The target is a DUF3850 domain-containing protein from Enterobacteriaceae, possibly just one domain of it, and the binder is a 91-residue minibinder.

Target sequence: MKIWPEYYSAVRAGQKRAELRWNDRDYQAGDNLDLCEWDPNEEAFTGEFTKVTVTHVAELGNWIPGYVLLSNALLSPAVDVKTT

Starting binder: GLPPITVIVDGDTATIIFVDKERDKIFKVKASAEVTRDKEKDEITITLINDKGNVMTFIVRPNEPVKMHVGGDVVELNGDVDIRISLKNQQ

Computed backbone of the complex, before any changes:
């Protein structure tokens, strides 16, 4: 899933723990996601990514149809930190 | 750029702005708003009710993540929500 650079940096720093997403995949708690940094100016992935687990799915459908807030936790610093 | 969620409270009404950059979508939703303060806890509670009677609540404390209650769920928002309150404190 694409994530903009400013949000990617916040996720890596442990500051951003929620994602507002169109629920195109019926997200469930326990799902693993790759958050892949997307450069909108280059229209390309940067090659940076981090892995998260969905810890909770909050339905926003009564406010904005089809959307969810995904609560996420970084899967392992070893995946992001040790592999770089 | 706008954060994913912005809450603008003006008296007893609010506008909630949701931004989905991936799909290039912006949603502006109107709601009735009630702001309460617990001075002992240094805590502000913003309760929003849409035109269908659904409730969304934001709980704000200094230097803590914002807690968003929606649909019986609690989501912690840190750095992804901007809350602006224009209270009519003058009578």
């Amino acid at each position: 899933m694409k994530i903009w650079p400013e949000y990617y940096s916040a996720v890596r720093a442990g500051q951003k723990r929620a994602e507002l997403r169109w629920n195109d995949r019926d997200y469930q708690a326990g799902d693993n996601l790759d958050l892949c940094e997307w450069d909108p100016n280059e229209e390309a992935f940067t090659g940076e990514f981090t892995k998260v687990t969905v810890t909770h799915v909050a339905e926003l459908g009564n406010w904005i149809p089809g959307y969810v807030l995904l609560s996420n936790a970084l899967l392992s610093p070893a995946v992001d930190v040790k592999t770089t | 750029g706008l954060p994913p969620i912005t809450v603008i409270v003006d008296g007893d009404t609010a506008t909630i702005i949701f931004v989905d950059k991936e799909r290039d979508k912006i949603f502006k939703v109107k709601a009735s708003a009630e702001v309460t303060r617990d001075k002992e806890k240094d805590e502000i509670t913003i309760t929003l009710i849409n035109d269908k009677g659904n409730v969304m609540t934001f709980i704000v404390r200094p230097n803590e993540p914002v807690k968003m209650h929606v649909g019986g769920d609690v989501v912690e928002l840190n750095g992804d929500v901007d809350i602006r309150i224009s209270l009519k404190n003058q009578q």

The site on the target spans a helix bearing E6 and Y7, strands carrying L20, R21, W22, H56, Y67 and L69, and loops that include W4, K16, W63 and I64. All structures and changes in binding described here come from computation, and none is measured. Mutations are always in the binder, and each mutant is built on and compared with the running best, initially the starting binder.

Are I5K and D80Y tolerated without loss of predicted affinity?

Result: No, predicted affinity is lost. Strand residue I5 rests against target L69, whereas lysine finds no stable partner. Loop residue D80 forms a salt bridge with target K16, and tyrosine keeps only the packing. A hydrophobic contact and a charge pair go together, so either could be responsible.

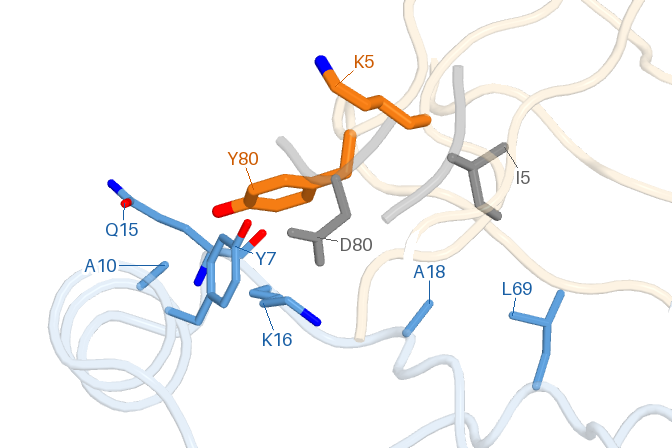
D80Y and I5K are shown with target residues including K16 and L69, with old side chains gray, new ones orange and target residues blue. Here and below, any dashes link polar atoms that lie close in one sampled model; the text follows the consensus of the predictions, so the two can differ.

True or false: E22D with M56K strengthens predicted binding.

Result: False; predicted binding gets much weaker. Loop residue E22 pairs with target R21, which the shorter aspartate apparently cannot reach. Strand position 56 still meets target W63, but brings a charge where methionine was nonpolar. Binder K21 also loses target E6 and Y7.

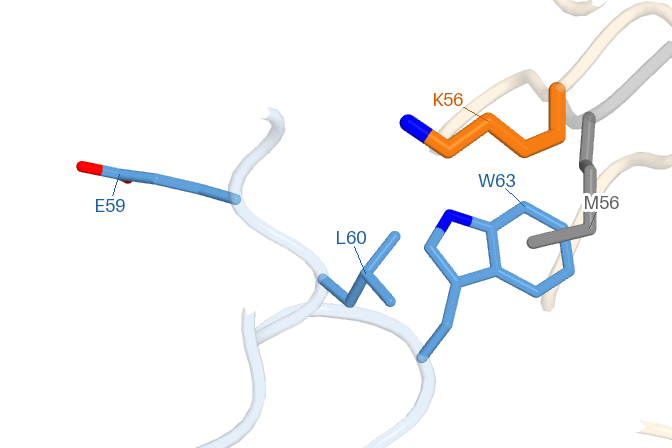
M56K is shown with target E59, L60 and W63.

Does the I5T, F18I, D73Q, E76L mutant outperform the running best in predicted binding?

Result: No, it is predicted to underperform badly. No reliable complex emerges, so new contacts cannot be read. Among the original strand residues, I5 touches target L69, F18 lies against target L20 and I64, D73 hydrogen-bonds to target H56, and E76 grazes target A18. Shrinking two hydrophobic side chains may contribute, but no mutation is isolated.

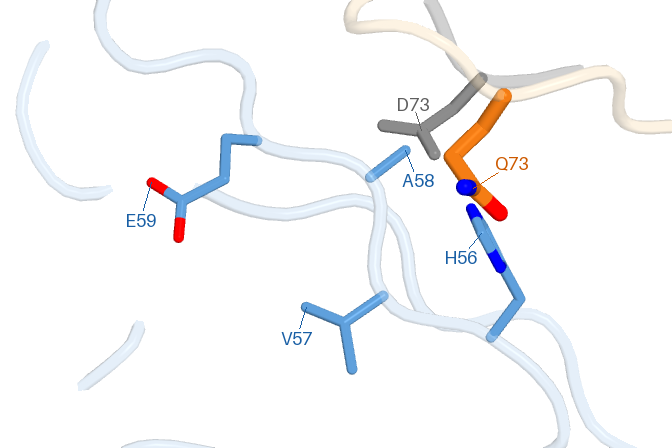
D73Q, overlaid on the earlier design's pose, is shown with target H56, V57, A58 and E59.

Are L2Y, I16R, N50Y and N78E tolerated without loss of predicted affinity?

Result: No, predicted affinity falls sharply, and the binder's placement is again uncertain. Originally, strand residues I16 and N50 lean on target W63, N50 and loop residue N78 hydrogen-bond to the target backbone at N62 and Q15 respectively, and L2's backbone bonds to target Y7. Bulky or charged replacements may fit poorly, though the culprit is unknown.

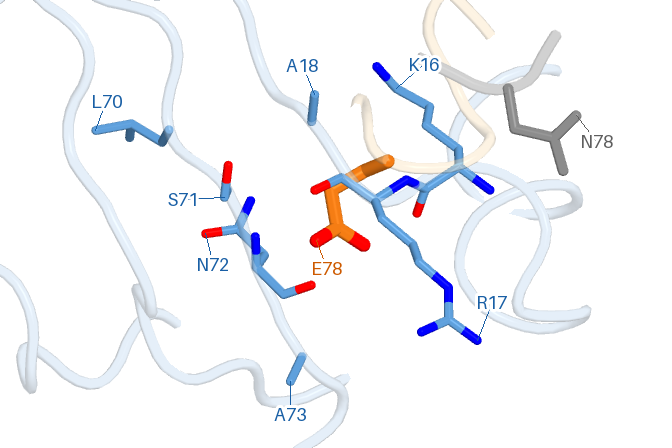
N78E, overlaid on the earlier design's pose, is shown with target residues including K16, R17 and A18.

True or false: D20N with K21R strengthens predicted binding.

Result: False; predicted binding gets weaker. Asparagine at strand position 20 preserves aspartate's hydrogen bond and packing with target Y67. In the adjacent loop, K21 lies against target W4 and Y7 and forms a salt bridge with target E6. Arginine only brushes the rings and loses the bridge, suggesting that positive charge alone is insufficient.

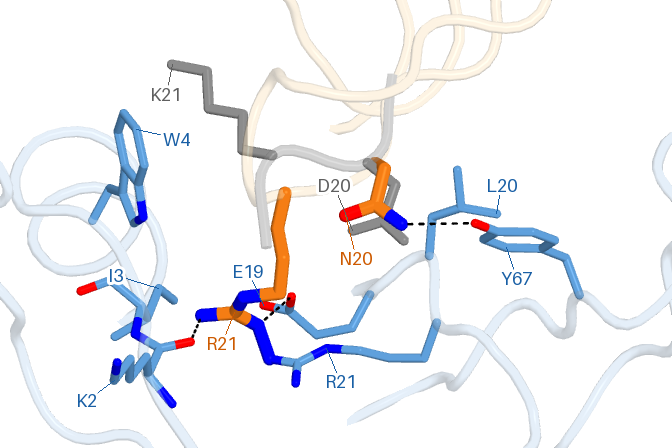
K21R and D20N are shown with target residues including W4, L20 and Y67.

Does the K21I, V29I mutant outperform the running best in predicted binding?

Result: No, it is predicted to underperform. Isoleucine at 21 retains target W4 but gives up Y7 and the E6 salt bridge. At strand position 29, the larger side chain keeps target W63 and adds I64. That extra packing apparently fails to make up for the lysine.

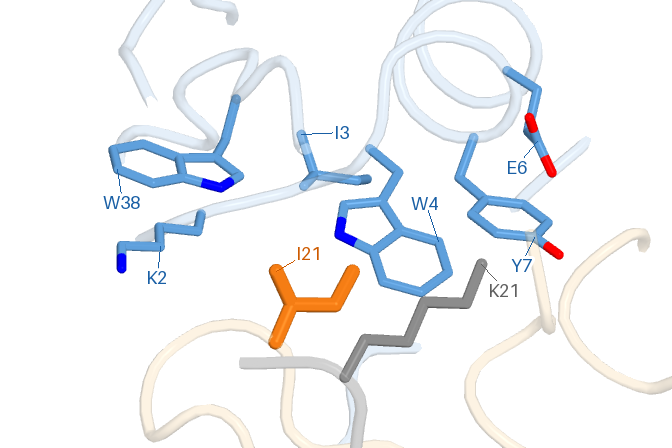
K21I is shown with target residues including W4, E6 and Y7.

Are F18L and V70Q tolerated without loss of predicted affinity?

Result: No, predicted affinity drops. Leucine at 18 keeps target L20 and I64 and adds Y67. Glutamine at strand position 70 trades valine's contact with target L60 for W63 and a hydrogen bond to the E59 backbone. Binder I5 meanwhile leaves target L69, and binder K21 leaves target W4, so the new contacts may come at the expense of the overall fit.

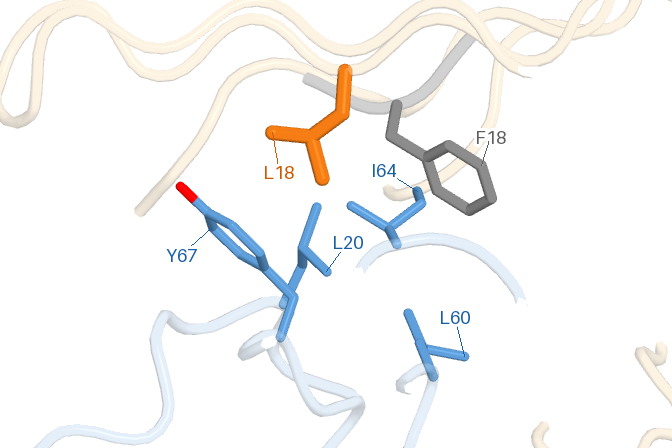
F18L is shown with target L20, L60, I64 and Y67.

True or false: K21E with F27D strengthens predicted binding.

Result: False; predicted binding weakens. Glutamate at 21 keeps only target W4 and could be repelled by target E6. Strand residue F27 covers target I64 and Y67, while aspartate reaches only I64 and puts a charge beside a hydrophobic surface. Both mutations are plausible liabilities.

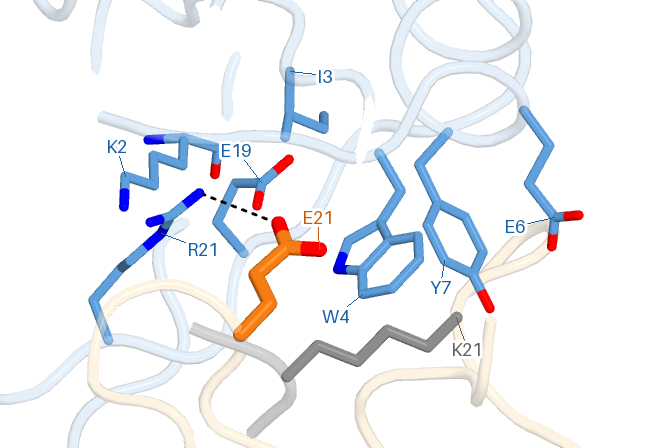
K21E is shown with target residues including W4, E6 and Y7.

Does the I5M, V75Y mutant outperform the running best in predicted binding?

Result: No, it underperforms in the prediction. I5 and strand residue V75 both sit against target L69. Methionine hardly touches it, and tyrosine turns to target H56, V57 and A58, hydrogen-bonding to the V57 backbone. Binder M68 also loses target L69, and binder V70 loses target L60, suggesting that this hydrophobic cluster suits compact side chains.

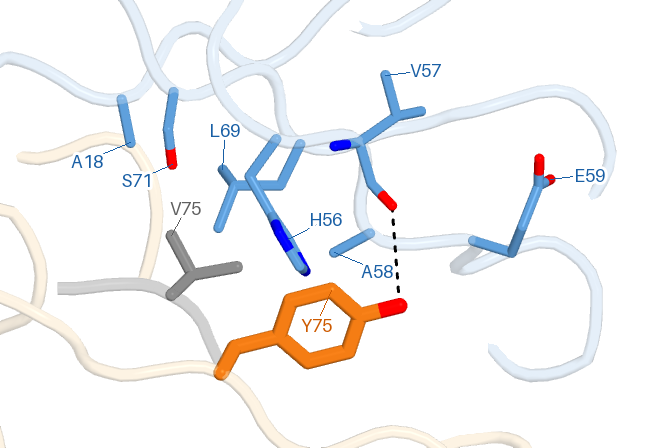
V75Y is shown with target residues including H56, V57, A58 and L69.

Are I49L and V55H tolerated without loss of predicted affinity?

Result: Yes, they are tolerated with predicted affinity about unchanged. Both strand positions only skim target W63 before and after, which probably explains the indifference. Neither mutation is carried forward.

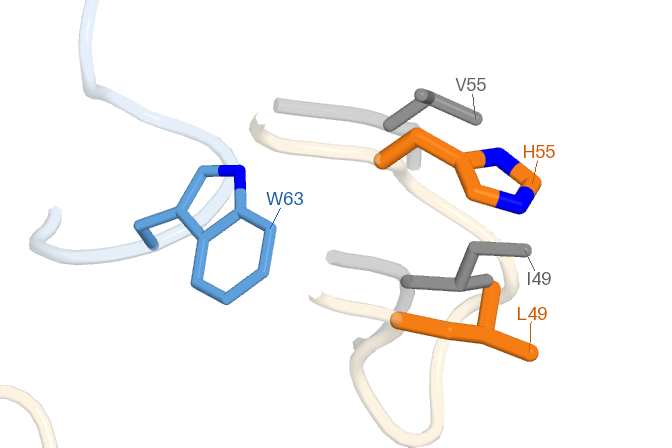
I49L and V55H are shown with target W63.

True or false: D20P with L48A strengthens predicted binding.

Result: False; predicted binding gets weaker. Proline packs against target L20 and Y67 but cannot supply aspartate's hydrogen bond to Y67. Neighboring binder K21 loses target W4 and E6, perhaps because proline constrains the backbone. Strand position 48 remains marginal to target W63, though alanine could affect the binder's own packing.

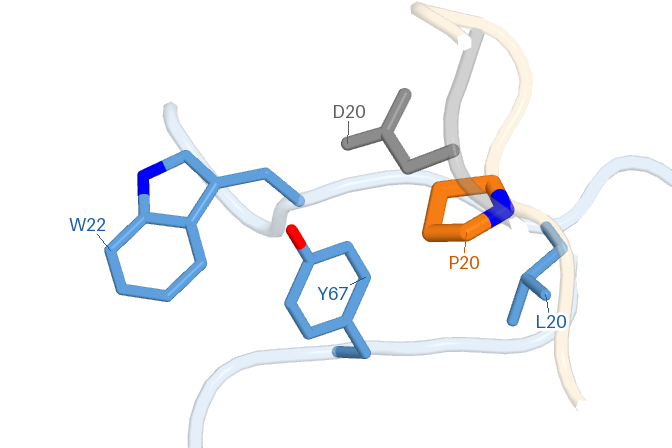
D20P is shown with target L20, W22 and Y67.

Does the P4I, E22D mutant outperform the running best in predicted binding?

Result: No, it is predicted to underperform. Loop residue P4 touches target Y7 and L20, whereas isoleucine contacts target A18, E19 and L20. Aspartate at 22 again misses the salt bridge to target R21, and binder K21 again loses its bridge to target E6. The repetition suggests that glutamate's length helps position this loop.

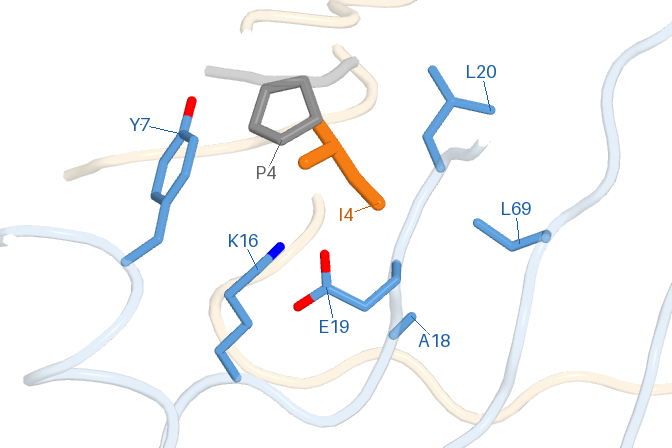
P4I is shown with target residues including Y7, A18, E19 and L20.

Are E22K and R23M tolerated without loss of predicted affinity?

Result: No, predicted affinity is lost. Lysine at 22 places a positive charge near target R21, likely turning attraction into repulsion. Loop residue R23 packs against target W22 and hydrogen-bonds to target Y67, and methionine holds neither. Farther away, binder M68 and V75 let go of target L69.

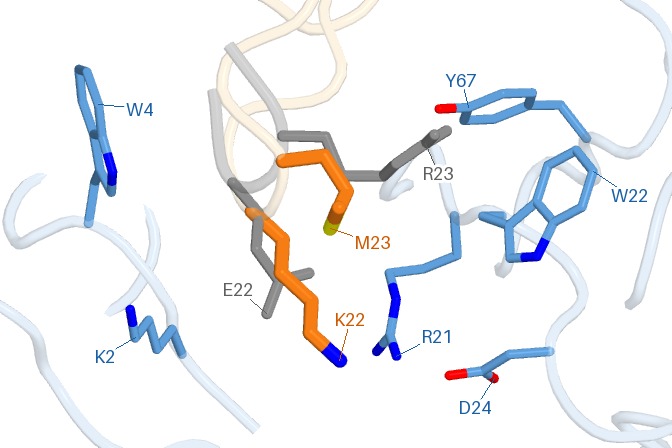
E22K and R23M are shown with target residues including R21, W22 and Y67.

True or false: combining G1S, K25E, E34K and H69R strengthens predicted binding.

Result: True, predicted binding improves, and this mutant becomes the running best. Serine at the binder's N-terminus lightly touches target E6, where glycine had no lasting contact. Strand position 25 grazes target Y67 either way, and strand positions 34 and 69 make no steady target contact. These contacts do not explain the gain.

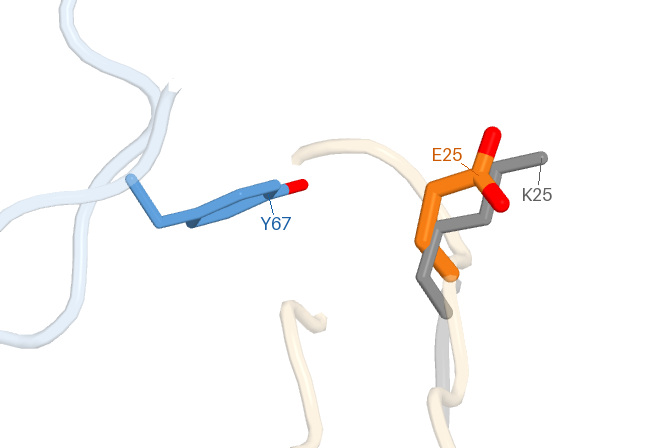
K25E is shown with target Y67.

Does the K21H, D73H mutant outperform the running best in predicted binding?

Result: No, it is predicted to underperform. Histidine at 21 packs against and hydrogen-bonds to target Y7, but forfeits W4 and the E6 salt bridge. Histidine at 73 keeps packing on target H56 and A58 while exchanging the H56 hydrogen bond for one to the V57 backbone. The new bonds seem not to replace what the charged residues provide.

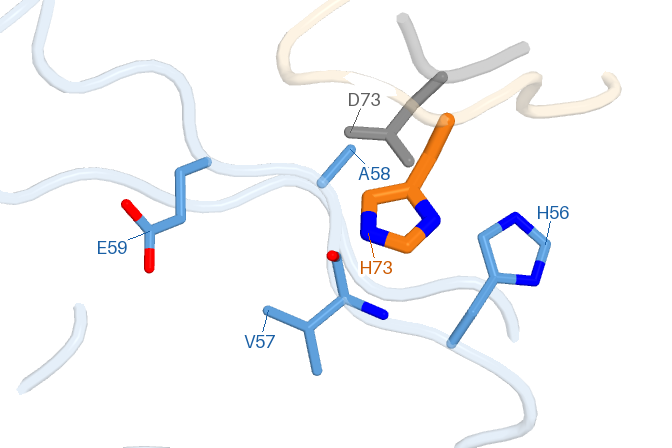
D73H is shown with target H56, V57, A58 and E59.

Are G72K and G79P tolerated without loss of predicted affinity?

Result: Yes, and predicted affinity even improves, so both join the running best. Neither loop position holds a target contact before or after, but their neighbors shift. Binder D73 gains a hydrogen bond to the target E59 backbone, and binder V81 settles against target A10 and K16. Binder D80 releases target K16, and binder P4 releases target Y7. Replacing flexible glycines may favor a better-fitting loop shape.

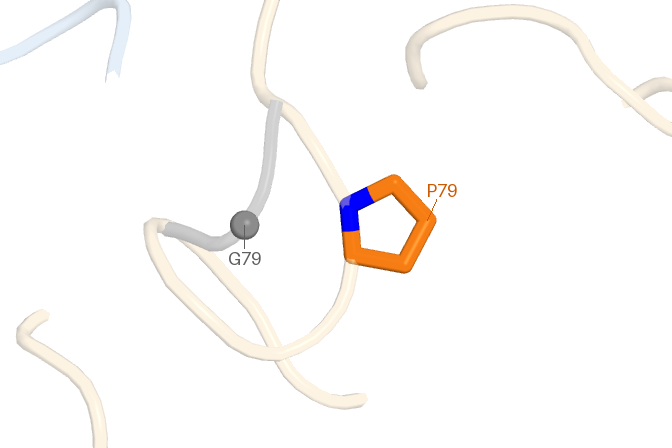
G79P is shown with the old binder overlaid on the new pose and no target residue near enough to draw.

True or false: I16V with F27M strengthens predicted binding.

Result: True, predicted binding improves, and both mutations are carried forward. Methionine preserves phenylalanine's packing against target I64 and Y67. The smaller valine at 16 no longer holds target W63, and binder V29 loses that contact too. A flexible hydrophobic side chain at 27 might fit more comfortably, but the contacts offer no clear explanation.

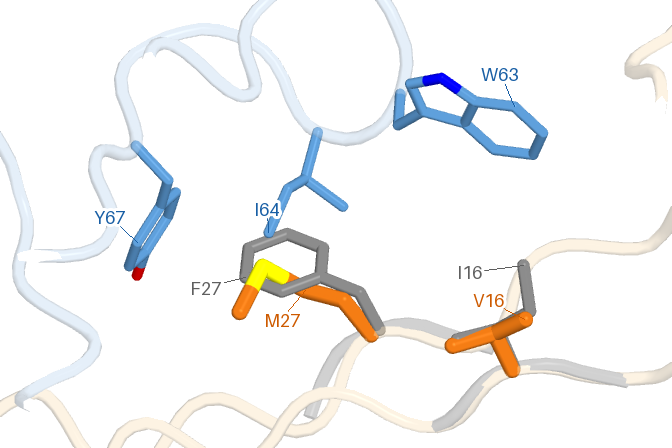
F27M and I16V are shown with target W63, I64 and Y67.

Does the K21E, S86K mutant outperform the running best in predicted binding?

Result: No, it is predicted to underperform by a wide margin. Glutamate again keeps target W4 while losing Y7 and the E6 salt bridge. Strand position 86 has no steady target contact with either side chain. The charge reversal at 21 is the likelier cause, although an indirect effect from 86 remains possible.

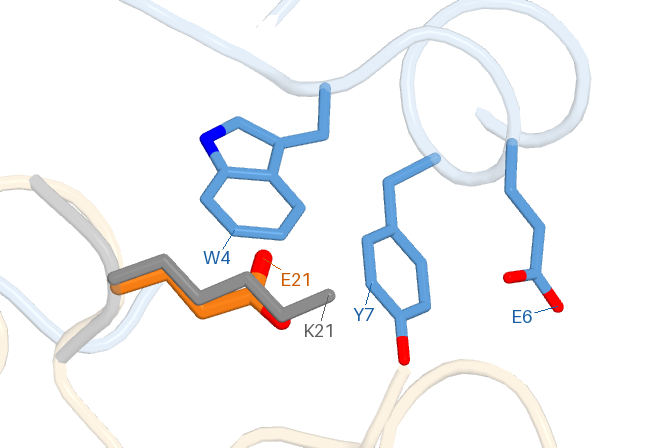
K21E is shown with target W4, E6 and Y7.

Are K21A and S86I tolerated without loss of predicted affinity?

Result: No, predicted affinity falls steeply. Alanine gives up all of lysine's contacts with target W4, E6 and Y7, making only a backbone hydrogen bond to target K2. Position 86 still has no stable target partner. No negative charge is introduced this time, suggesting that losing the lysine is costly in itself.

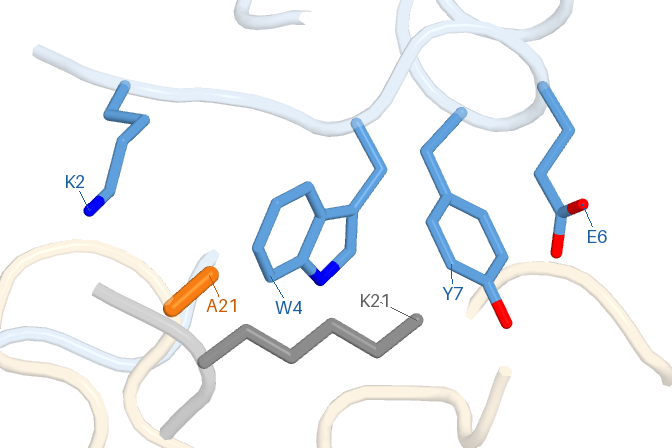
K21A is shown with target K2, W4, E6 and Y7.

The overall best design carries G1S, I16V, K25E, F27M, E34K, H69R, G72K and G79P. It is predicted to bind far better than the starting binder, with a confidently modelled interface.

Final binder: SLPPITVIVDGDTATVIFVDKERDEIMKVKASAKVTRDKEKDEITITLINDKGNVMTFIVRPNEPVKMRVGKDVVELNPDVDIRISLKNQQ

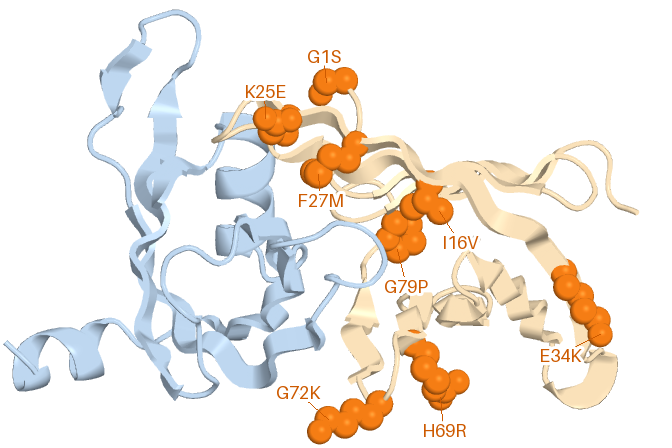
The final complex is shown with the target pale blue, the binder pale orange and side chains that differ from the start as orange spheres.

The predictions favor keeping the polar stretch at binder positions 20 to 23: aspartate for target Y67, lysine for target W4, E6 and Y7, glutamate for target R21, and arginine for target W22 and Y67. K21 has the strongest support, since every mutant replacing it fares worse, although each also carries another mutation.

They also favor nonpolar side chains on the target's hydrophobic surface: binder F18 and M27 around target L20, I64 and Y67, binder M56 on target W63, binder V70 on target L60, and binder I5, M68 and V75 on target L69. Hydrogen bonds from binder N50 and N54 to target N62, and from binder D73 to target H56, border this surface. In the final model, binder E76 and D82 also form salt bridges with target R17 and K16, respectively.

The predictions argue against shortening or reversing the charged side chains at 21 and 22, putting charges on hydrophobic patches, and crowding target L69 with bulky rings. They favor preserving the central contacts while exploring peripheral positions, loop glycines and conservative hydrophobic swaps.